Tuning a nanobody against MsmD

The target is the putative methanesulfonate monooxygenase ferredoxin reductase subunit (MsmD) of Methylosulfonomonas methylovora.

Target sequence: MTSLARADDLAAAPLARENCAVSVETKSGVFGFDCAPGETLLYAGLRHGLTLPHECATGTCGTCRARVMTGEVDVAWEEAPGAARFKRDKGDVLLCQTRAVGDCVLRVPAEVAAKPARHQIPAYRTGLMENIRRLTGDVISFEVALSAPMDFDAGQFVVVEAPGLEGARAYSMVNFTRSADRIELVVKRKPSGGFGDWLFGATAEGAKVKVFGPLGRATFHADEHKNLLMIAGGSGIAGMMSILASAAEADHFRTRKGYLFFGVRTLADGFYLQEFAQRVVEAQGNLEVTLALSHEDPAGADHPDHPGVKLASGMVHEVAGRAMAGRYDDLIAYVAGPPPMVDGALRTLITQGGLSPSAIRYDKFG

Starting nanobody, numbered sequentially along the chain: QVQLQESGGGLVQAGGSLRLSCTTSGFEFSEYAFSWFRQAPGEEREFVGAISASGGSTSYRDSVKGRFTISRDNAKNTFYLQMNSLKTEDTAVYYCAASYTDYQWLPRKYPYWGQGTQVTVSS

Computed backbone of the complex, before any changes:
Amino acid sequence: MTSLARADDLAAAPLARENCAVSVETKSGVFGFDCAPGETLLYAGLRHGLTLPHECATGTCGTCRARVMTGEVDVAWEEAPGAARFKRDKGDVLLCQTRAVGDCVLRVPAEVAAKPARHQIPAYRTGLMENIRRLTGDVISFEVALSAPMDFDAGQFVVVEAPGLEGARAYSMVNFTRSADRIELVVKRKPSGGFGDWLFGATAEGAKVKVFGPLGRATFHADEHKNLLMIAGGSGIAGMMSILASAAEADHFRTRKGYLFFGVRTLADGFYLQEFAQRVVEAQGNLEVTLALSHEDPAGADHPDHPGVKLASGMVHEVAGRAMAGRYDDLIAYVAGPPPMVDGALRTLITQGGLSPSAIRYDKFG
Amino acid sequence: QVQLQESGGGLVQAGGSLRLSCTTSGFEFSEYAFSWFRQAPGEEREFVGAISASGGSTSYRDSVKGRFTISRDNAKNTFYLQMNSLKTEDTAVYYCAASYTDYQWLPRKYPYWGQGTQVTVSS
């Protein structure tokens, strides 16, 4: 095996500066950790095994809100969408966008545990970009060969930093395996999206990237023995692929039902359809997959090339709401996608479906 | 110190009405969105309804639409739930909650809560 001679590069960056001691006051106690120069408070706390609140981990959602009680911090992205309504003069910050300047104390208005059982502790890794493939005109899949194996639960994501691009981007794993030497990710290109543009360019194959993870709490566990509802838009489908792989490994659908709703604009925008059809066959009638078309009326109820995949017209959360009436018994819902889609799905599940809050797990990517 | 306090709960016969109030202090009321949640014995807290910070957007659980009305009075720093045509299944402890962002559907998204007020609907 050729040596991965620079496996520690991400763990040592940023170099030439001293760590800061950080203390977080939470609803469940006071915890401390070291924060490296240039490292965000969120990632530092997470890699020390603290279950700090987060969803996107990249600045858009606001879930990682904290208040600086003492000490100086540096806010990297003051206009982050997740901070839009913060009380800036009272010291409110996003942990994922904030670095320590010196020792500091923060208040986190949440329950936080240290290294709880079954918790996957995030770590920095490097990776090599491999097997970059276009799935549609604007969707690319790729693999990252990791510098060290990673354990993760289905539904988790990583953040990836590409060379020469500012900021980390969050992507859910498509694959599922224990002690993974590689992860599969999918990206939908957005207008002016630097990472997507970089992937569509010629230089991404073989490039070295920085990876931090696993992250996220919208995880599937077969030993919970629940029926599954999965609602996804855009690249949010990635986590659902991982959940289906984990469920298949556990033979989950032998005794439990699954419902997957994948929102796309038109029939041509669908991807992973062969994989979904395969999973439907394997589940022997206990998995239903629907492609929801927001900008097209389908000619029939079944996909012409993938008969196990159903078609419906409408926004994915509305399609799911109609299809799932009376079918919410003993169920956990997984929702992933752009914030407007996730918000629509949450509204549907809560106001129409009446699901318990503990039965809803979601990731917003934006 | 941020505080929310519910009032107006009590015993009422089915078909009756109650008005709950949530009085707040310790923050700028007009900058917050507010939600009512309820919890019956042995159940998780469930969303009842919400109002945006501006007051221009409301949302309700389907089972209470048309019967319950949420409003806010910024001058009094008070958030209300008018409950009409009450049913025995509306029996619960009712909680008000406040959020910096727009209103949210899930209890775990709310940093600030009241202590709750009991509503009991008898047949």

All structures and outcomes here are computed predictions, and none comes from an experiment.

What does Tyr32Ser do to a CDR1 position that only grazes the target's Lys87? The design ranks far lower than the start, with no reliable placement on the target. So light a contact does not explain the drop, though the ring may support the shape of the binder's own loops.

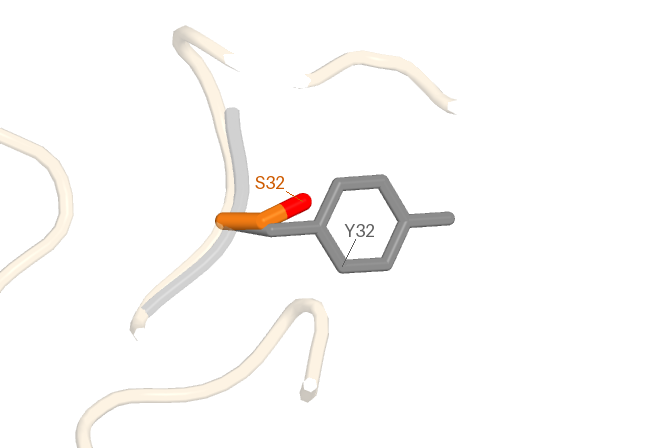
Tyr32Ser, with the old binder overlaid on the new pose, the old side chain gray and the new orange; target residues, blue in other close-ups, are too distant to appear. In every panel, a dashed line is a polar contact in that particular model; only those that persist from model to model count as bonds in the text.

Can arginine replace CDR3's Trp105, which lies against Leu346, Arg347, Ile350 and Thr351 on a target helix? With Trp105Arg the modelled interaction gets much weaker, and the pose becomes uncertain. A flexible, positive side chain is probably a poor substitute for a broad ring on a partly hydrophobic patch that already holds an arginine.

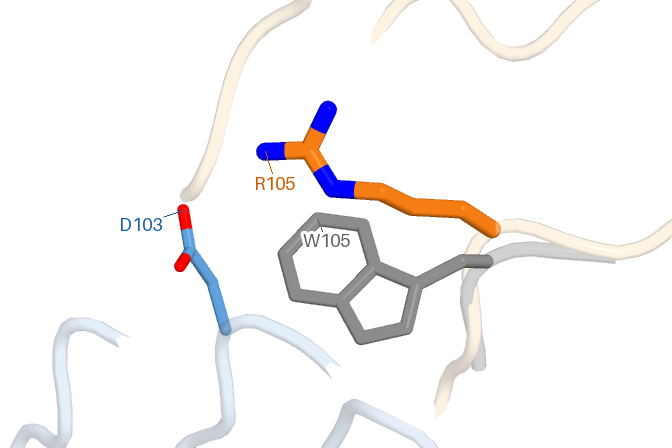
Trp105Arg, with the old binder overlaid on the new pose and target Asp103 drawn.

CDR1's Glu31 forms a salt bridge with the target's Lys87, so what follows when Glu31Gln keeps its shape and removes its charge? The variant ranks far lower, and no dependable pose emerges. This suggests that the negative charge helps position the starting design, which remains the parent.

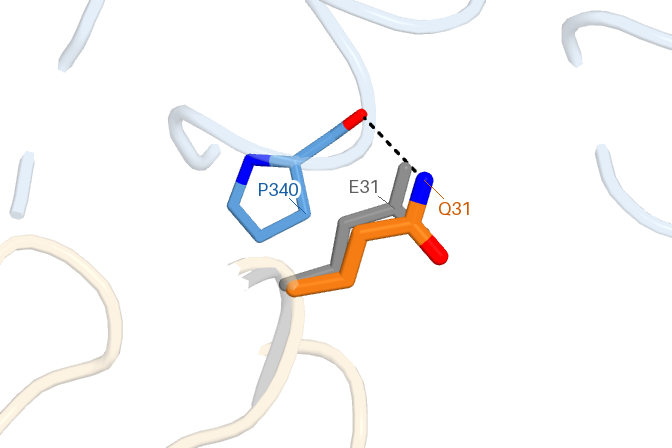
Glu31Gln, with the old binder overlaid on the new pose and target Pro340 drawn.

How does Lys109Gln fare in CDR3, where the lysine has a salt bridge to target Glu55 and hydrogen bonds to target Thr63 and Tyr362? The modelled interaction gets much stronger, and this design becomes the parent. Gln109 keeps only the bond to Tyr362. Elsewhere, binder Trp105 gains a hydrogen bond to the backbone of target Asp343, and binder Glu44 settles against target Ser358. Perhaps partly burying the lysine's charge costs more than its salt bridge repays.

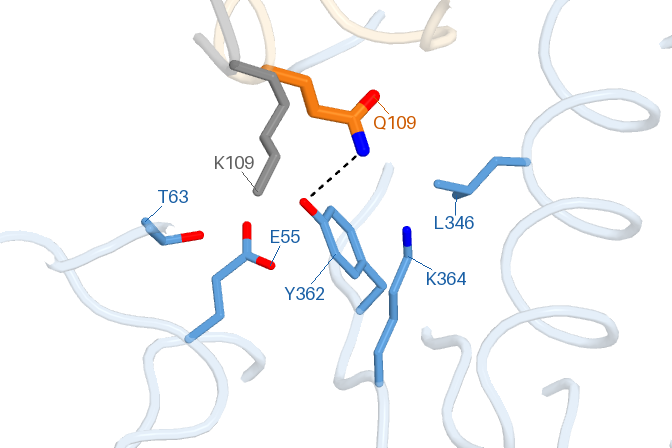
Lys109Gln among target Glu55, Thr63, Leu346, Tyr362 and Lys364.

What about Thr101His, at a CDR3 position that just brushes the target's Arg85? It ranks lower than the parent. The histidine makes only glancing contact with target Cys61, Gly62, Gly82 and Arg85, while binder Tyr100 gains hydrogen bonds but stops resting on Arg85. The ring may disturb its neighbour without finding a firm hold itself.

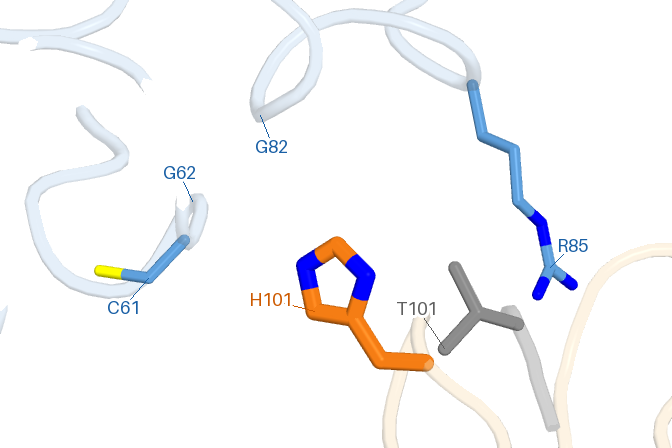
Thr101His with target Cys61, Gly62, Gly82 and Arg85.

How does Thr101Lys compare, putting a long, positive side chain in place of that same threonine beside target Arg85? It probably ranks lower too, and is set aside. The lysine finds no consistent partner, the pose shifts, and binder Trp105 loses its contacts with target Asp343 and Ile350. Repulsion from Arg85 is a plausible cause.

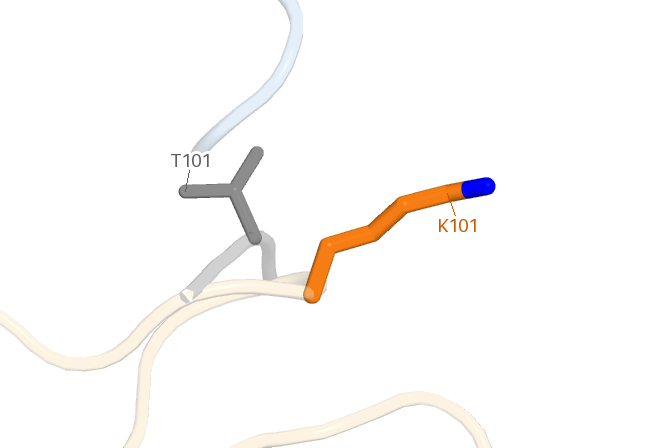
Thr101Lys, with the parent overlaid on the new pose and no target residue near enough to draw.

What happens when Glu31Asp shortens the binder's glutamate, which in this parent only skims target Arg85? The ranking is essentially unchanged, so Glu31 stays. Asp31 forms a salt bridge with target Lys87, and binder Asp102 pairs with target Arg85, but binder Trp105 lets go of target Asp343 and Ile350. These changes may cancel, and either acid seems acceptable here.

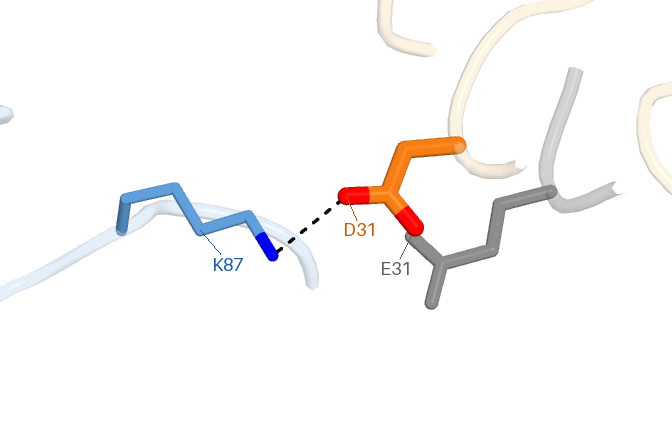
Glu31Asp beside target Lys87.

Where does Thr101Tyr land, placing a large ring with a hydroxyl where the binder's threonine lightly meets target Arg85? It ranks higher and joins Lys109Gln in the parent. Tyr101 lies against target Gly62 and hydrogen bonds to the backbones of Gly62 and Gly82. Binder Tyr32 also gains a hydrogen bond to target Arg65, and binder Tyr103 meets target Asp343. Glycines leave their backbone accessible, and tyrosine seems to have a reach and shape that suit it better than histidine or lysine.

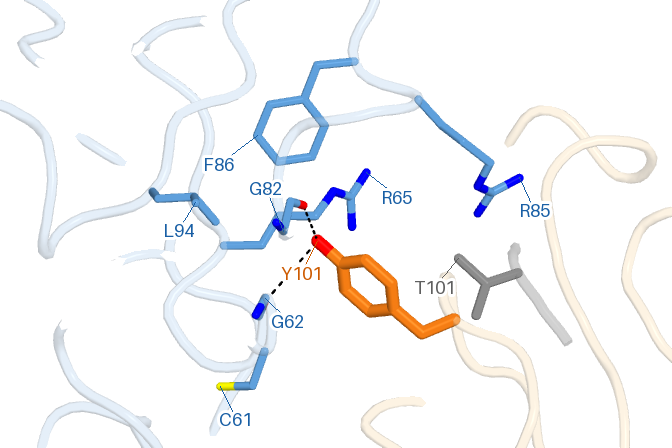
Thr101Tyr among target residues including Gly62, Arg65, Gly82 and Arg85.

CDR3's Arg108 hydrogen bonds to the backbones of target Pro357 and Ile360, but sits near the like charge of target Arg217. Which way does Arg108Tyr tip that balance? The modelled interaction gets weaker. The tyrosine leans on target Tyr362 but makes neither backbone bond, which suggests that those bonds are worth more than relief from the repulsion.

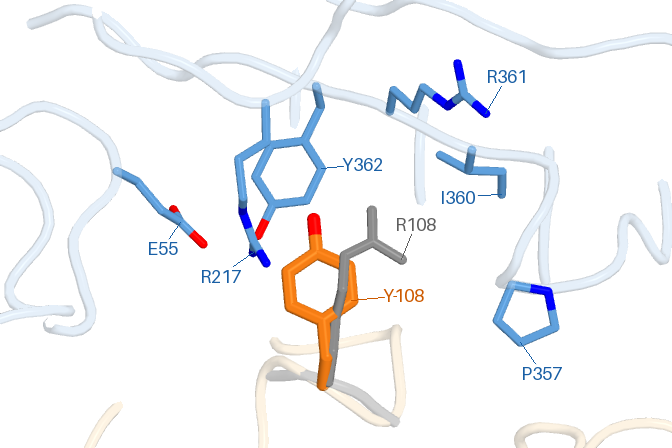
Arg108Tyr with target residues including Arg217, Pro357, Ile360 and Tyr362.

What does Ala53Trp do in CDR2, where the small alanine scarcely reaches target Arg85? This design ranks lower, so the parent stands. The tryptophan does rest against Arg85, but binder Trp105 loses its hydrogen bond to the backbone of target Asp343. Accommodating the bulky side chain may nudge the rest of the interface out of place.

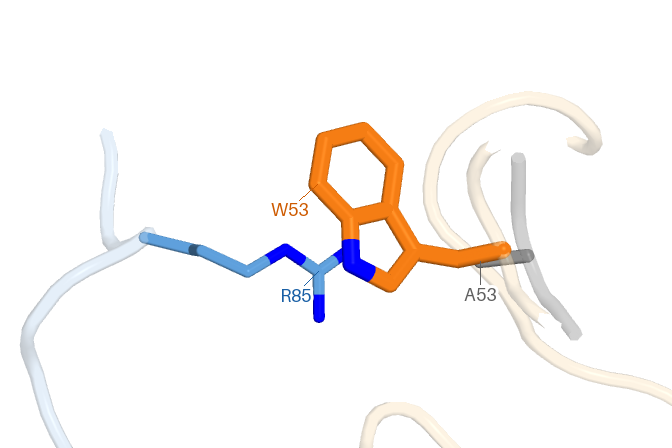
Ala53Trp beside target Arg85.

And what of Ala53Phe, which replaces the same alanine at the edge of target Arg85? It ranks higher and is carried forward. Phe53 also lies against Arg85, this time with no contacts gained or lost elsewhere. Aromatic rings pack well against arginine, and phenylalanine apparently fits a space that tryptophan overfills.

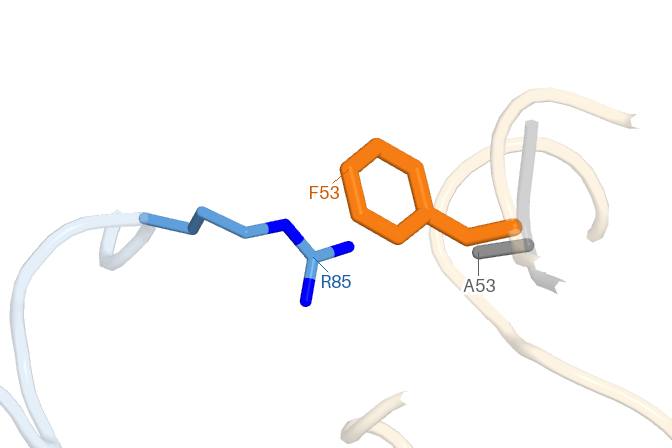
Ala53Phe beside target Arg85.

How does the design respond to Glu28Trp, at a CDR1 position in only faint contact with target Lys90? The modelled interaction gets much weaker, and the binder can no longer be placed reliably. Direct contacts do not account for this. The acid may offer longer-range attraction to a positive part of the target, or the tryptophan may distort CDR1.

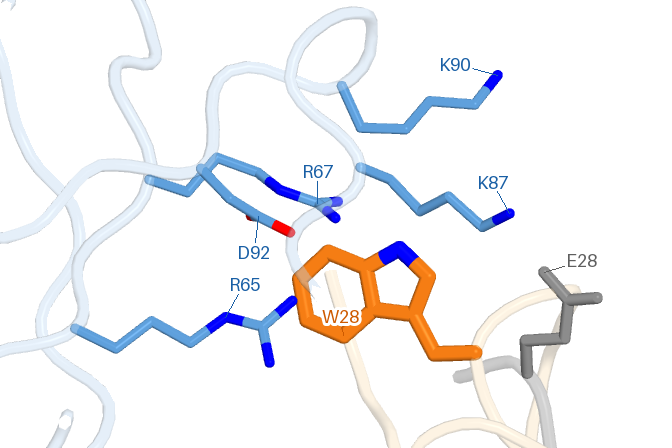
Glu28Trp with target Arg65, Arg67, Lys87, Lys90 and Asp92.

With Phe53 in the parent, what does Arg108Tyr do, given that the arginine still bonds to the backbones of target Pro357 and Ile360? It ranks lower again. Tyr108 now lies against target Arg217 as well as Tyr362, but the backbone bonds are gone, and binder Trp105 loses its hold on target Asp343 and Ile350. In both backgrounds, ring packing appears unable to replace arginine's hydrogen bonds.

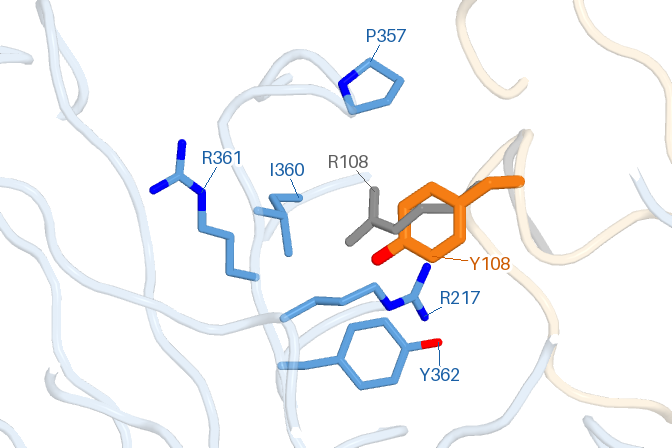
Arg108Tyr with target Arg217, Pro357, Ile360, Arg361 and Tyr362.

What comes of Ser59Asp/Pro111Gln? In CDR2, Ser59 has no lasting target contact, while CDR3's Pro111 rests on target Pro109 and hydrogen bonds through its backbone to target Lys27. The modelled interaction gets stronger, and both mutations are kept. Asp59 lies against target Arg347 and forms a salt bridge with it, while Gln111 repeats the proline's contacts. Binder Trp105 trades its bond to target Asp343 for packing and leaves target Thr351. The salt bridge is an appealing explanation, but this round cannot separate the two mutations.

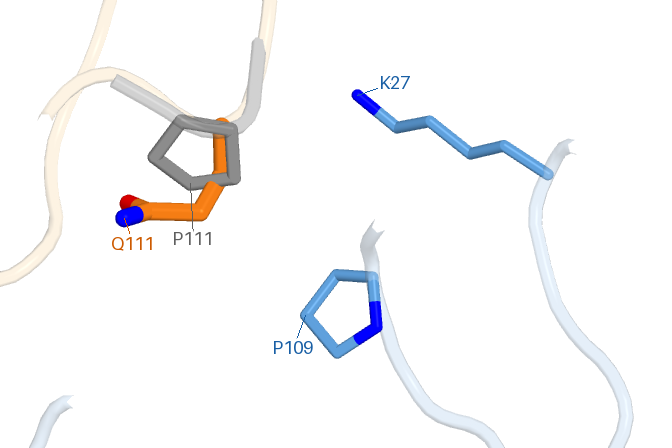
Pro111Gln with target Lys27 and Pro109.

What is the effect of Glu31Gln/Trp105Asp? Binder Glu31 now has a salt bridge to target Lys87 and a backbone hydrogen bond to target Arg85, and binder Trp105 covers target Asp343, Leu346, Arg347 and Ile350. The variant ranks far lower, with no trustworthy pose. Losing either the charge or the ring is costly in earlier rounds, so both may contribute, in unknown shares.

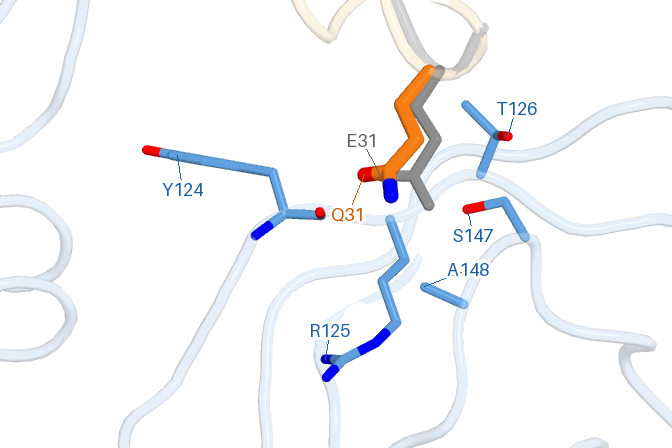
Glu31Gln, with the parent overlaid on the new pose and target Tyr124, Arg125, Thr126, Ser147 and Ala148 drawn.

The best design of the series carries Ala53Phe/Ser59Asp/Thr101Tyr/Lys109Gln/Pro111Gln. It ranks far higher than the start, and its interface is predicted with confidence.

Its sequence: QVQLQESGGGLVQAGGSLRLSCTTSGFEFSEYAFSWFRQAPGEEREFVGAISFSGGSTDYRDSVKGRFTISRDNAKNTFYLQMNSLKTEDTAVYYCAASYYDYQWLPRQYQYWGQGTQVTVSS

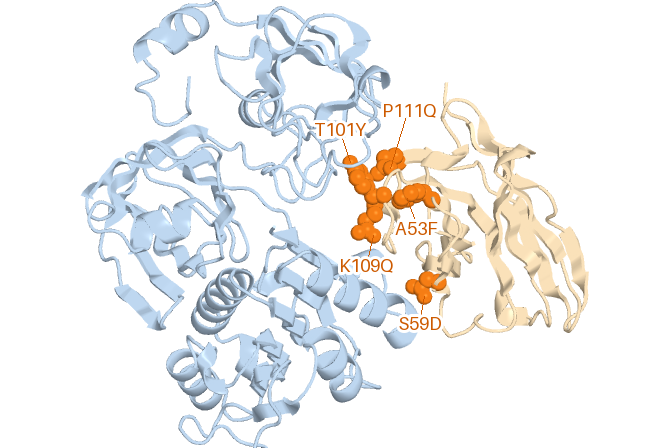
The whole final complex, with the target pale blue, the binder pale orange and side chains that differ from the start as orange spheres.

Along the target's stretch from Asp343 to Tyr362, the predictions favor hydrophobic packing edged with hydrogen bonds. The binder's Trp105 supplies a broad ring, alongside Phe47, Leu106 and Pro107, which are not varied here. Binder position 108 does better with arginine reaching the target backbone than with tyrosine, and 109 with neutral glutamine than with lysine. An acid at binder position 59 complements target Arg347, though it is tested only together with Gln111.

Around the target's Gly62, Arg85 and Lys87, the predictions favor a binder with an acid at 31, tyrosines at 32 and 101, and phenylalanine at 53. They argue against a charged residue at 105, tryptophan at 53, and histidine or probably lysine at 101. They also caution against treating lightly contacting positions as free to change, since the mutations tried at the binder's Glu28 and Tyr32 both rank far lower.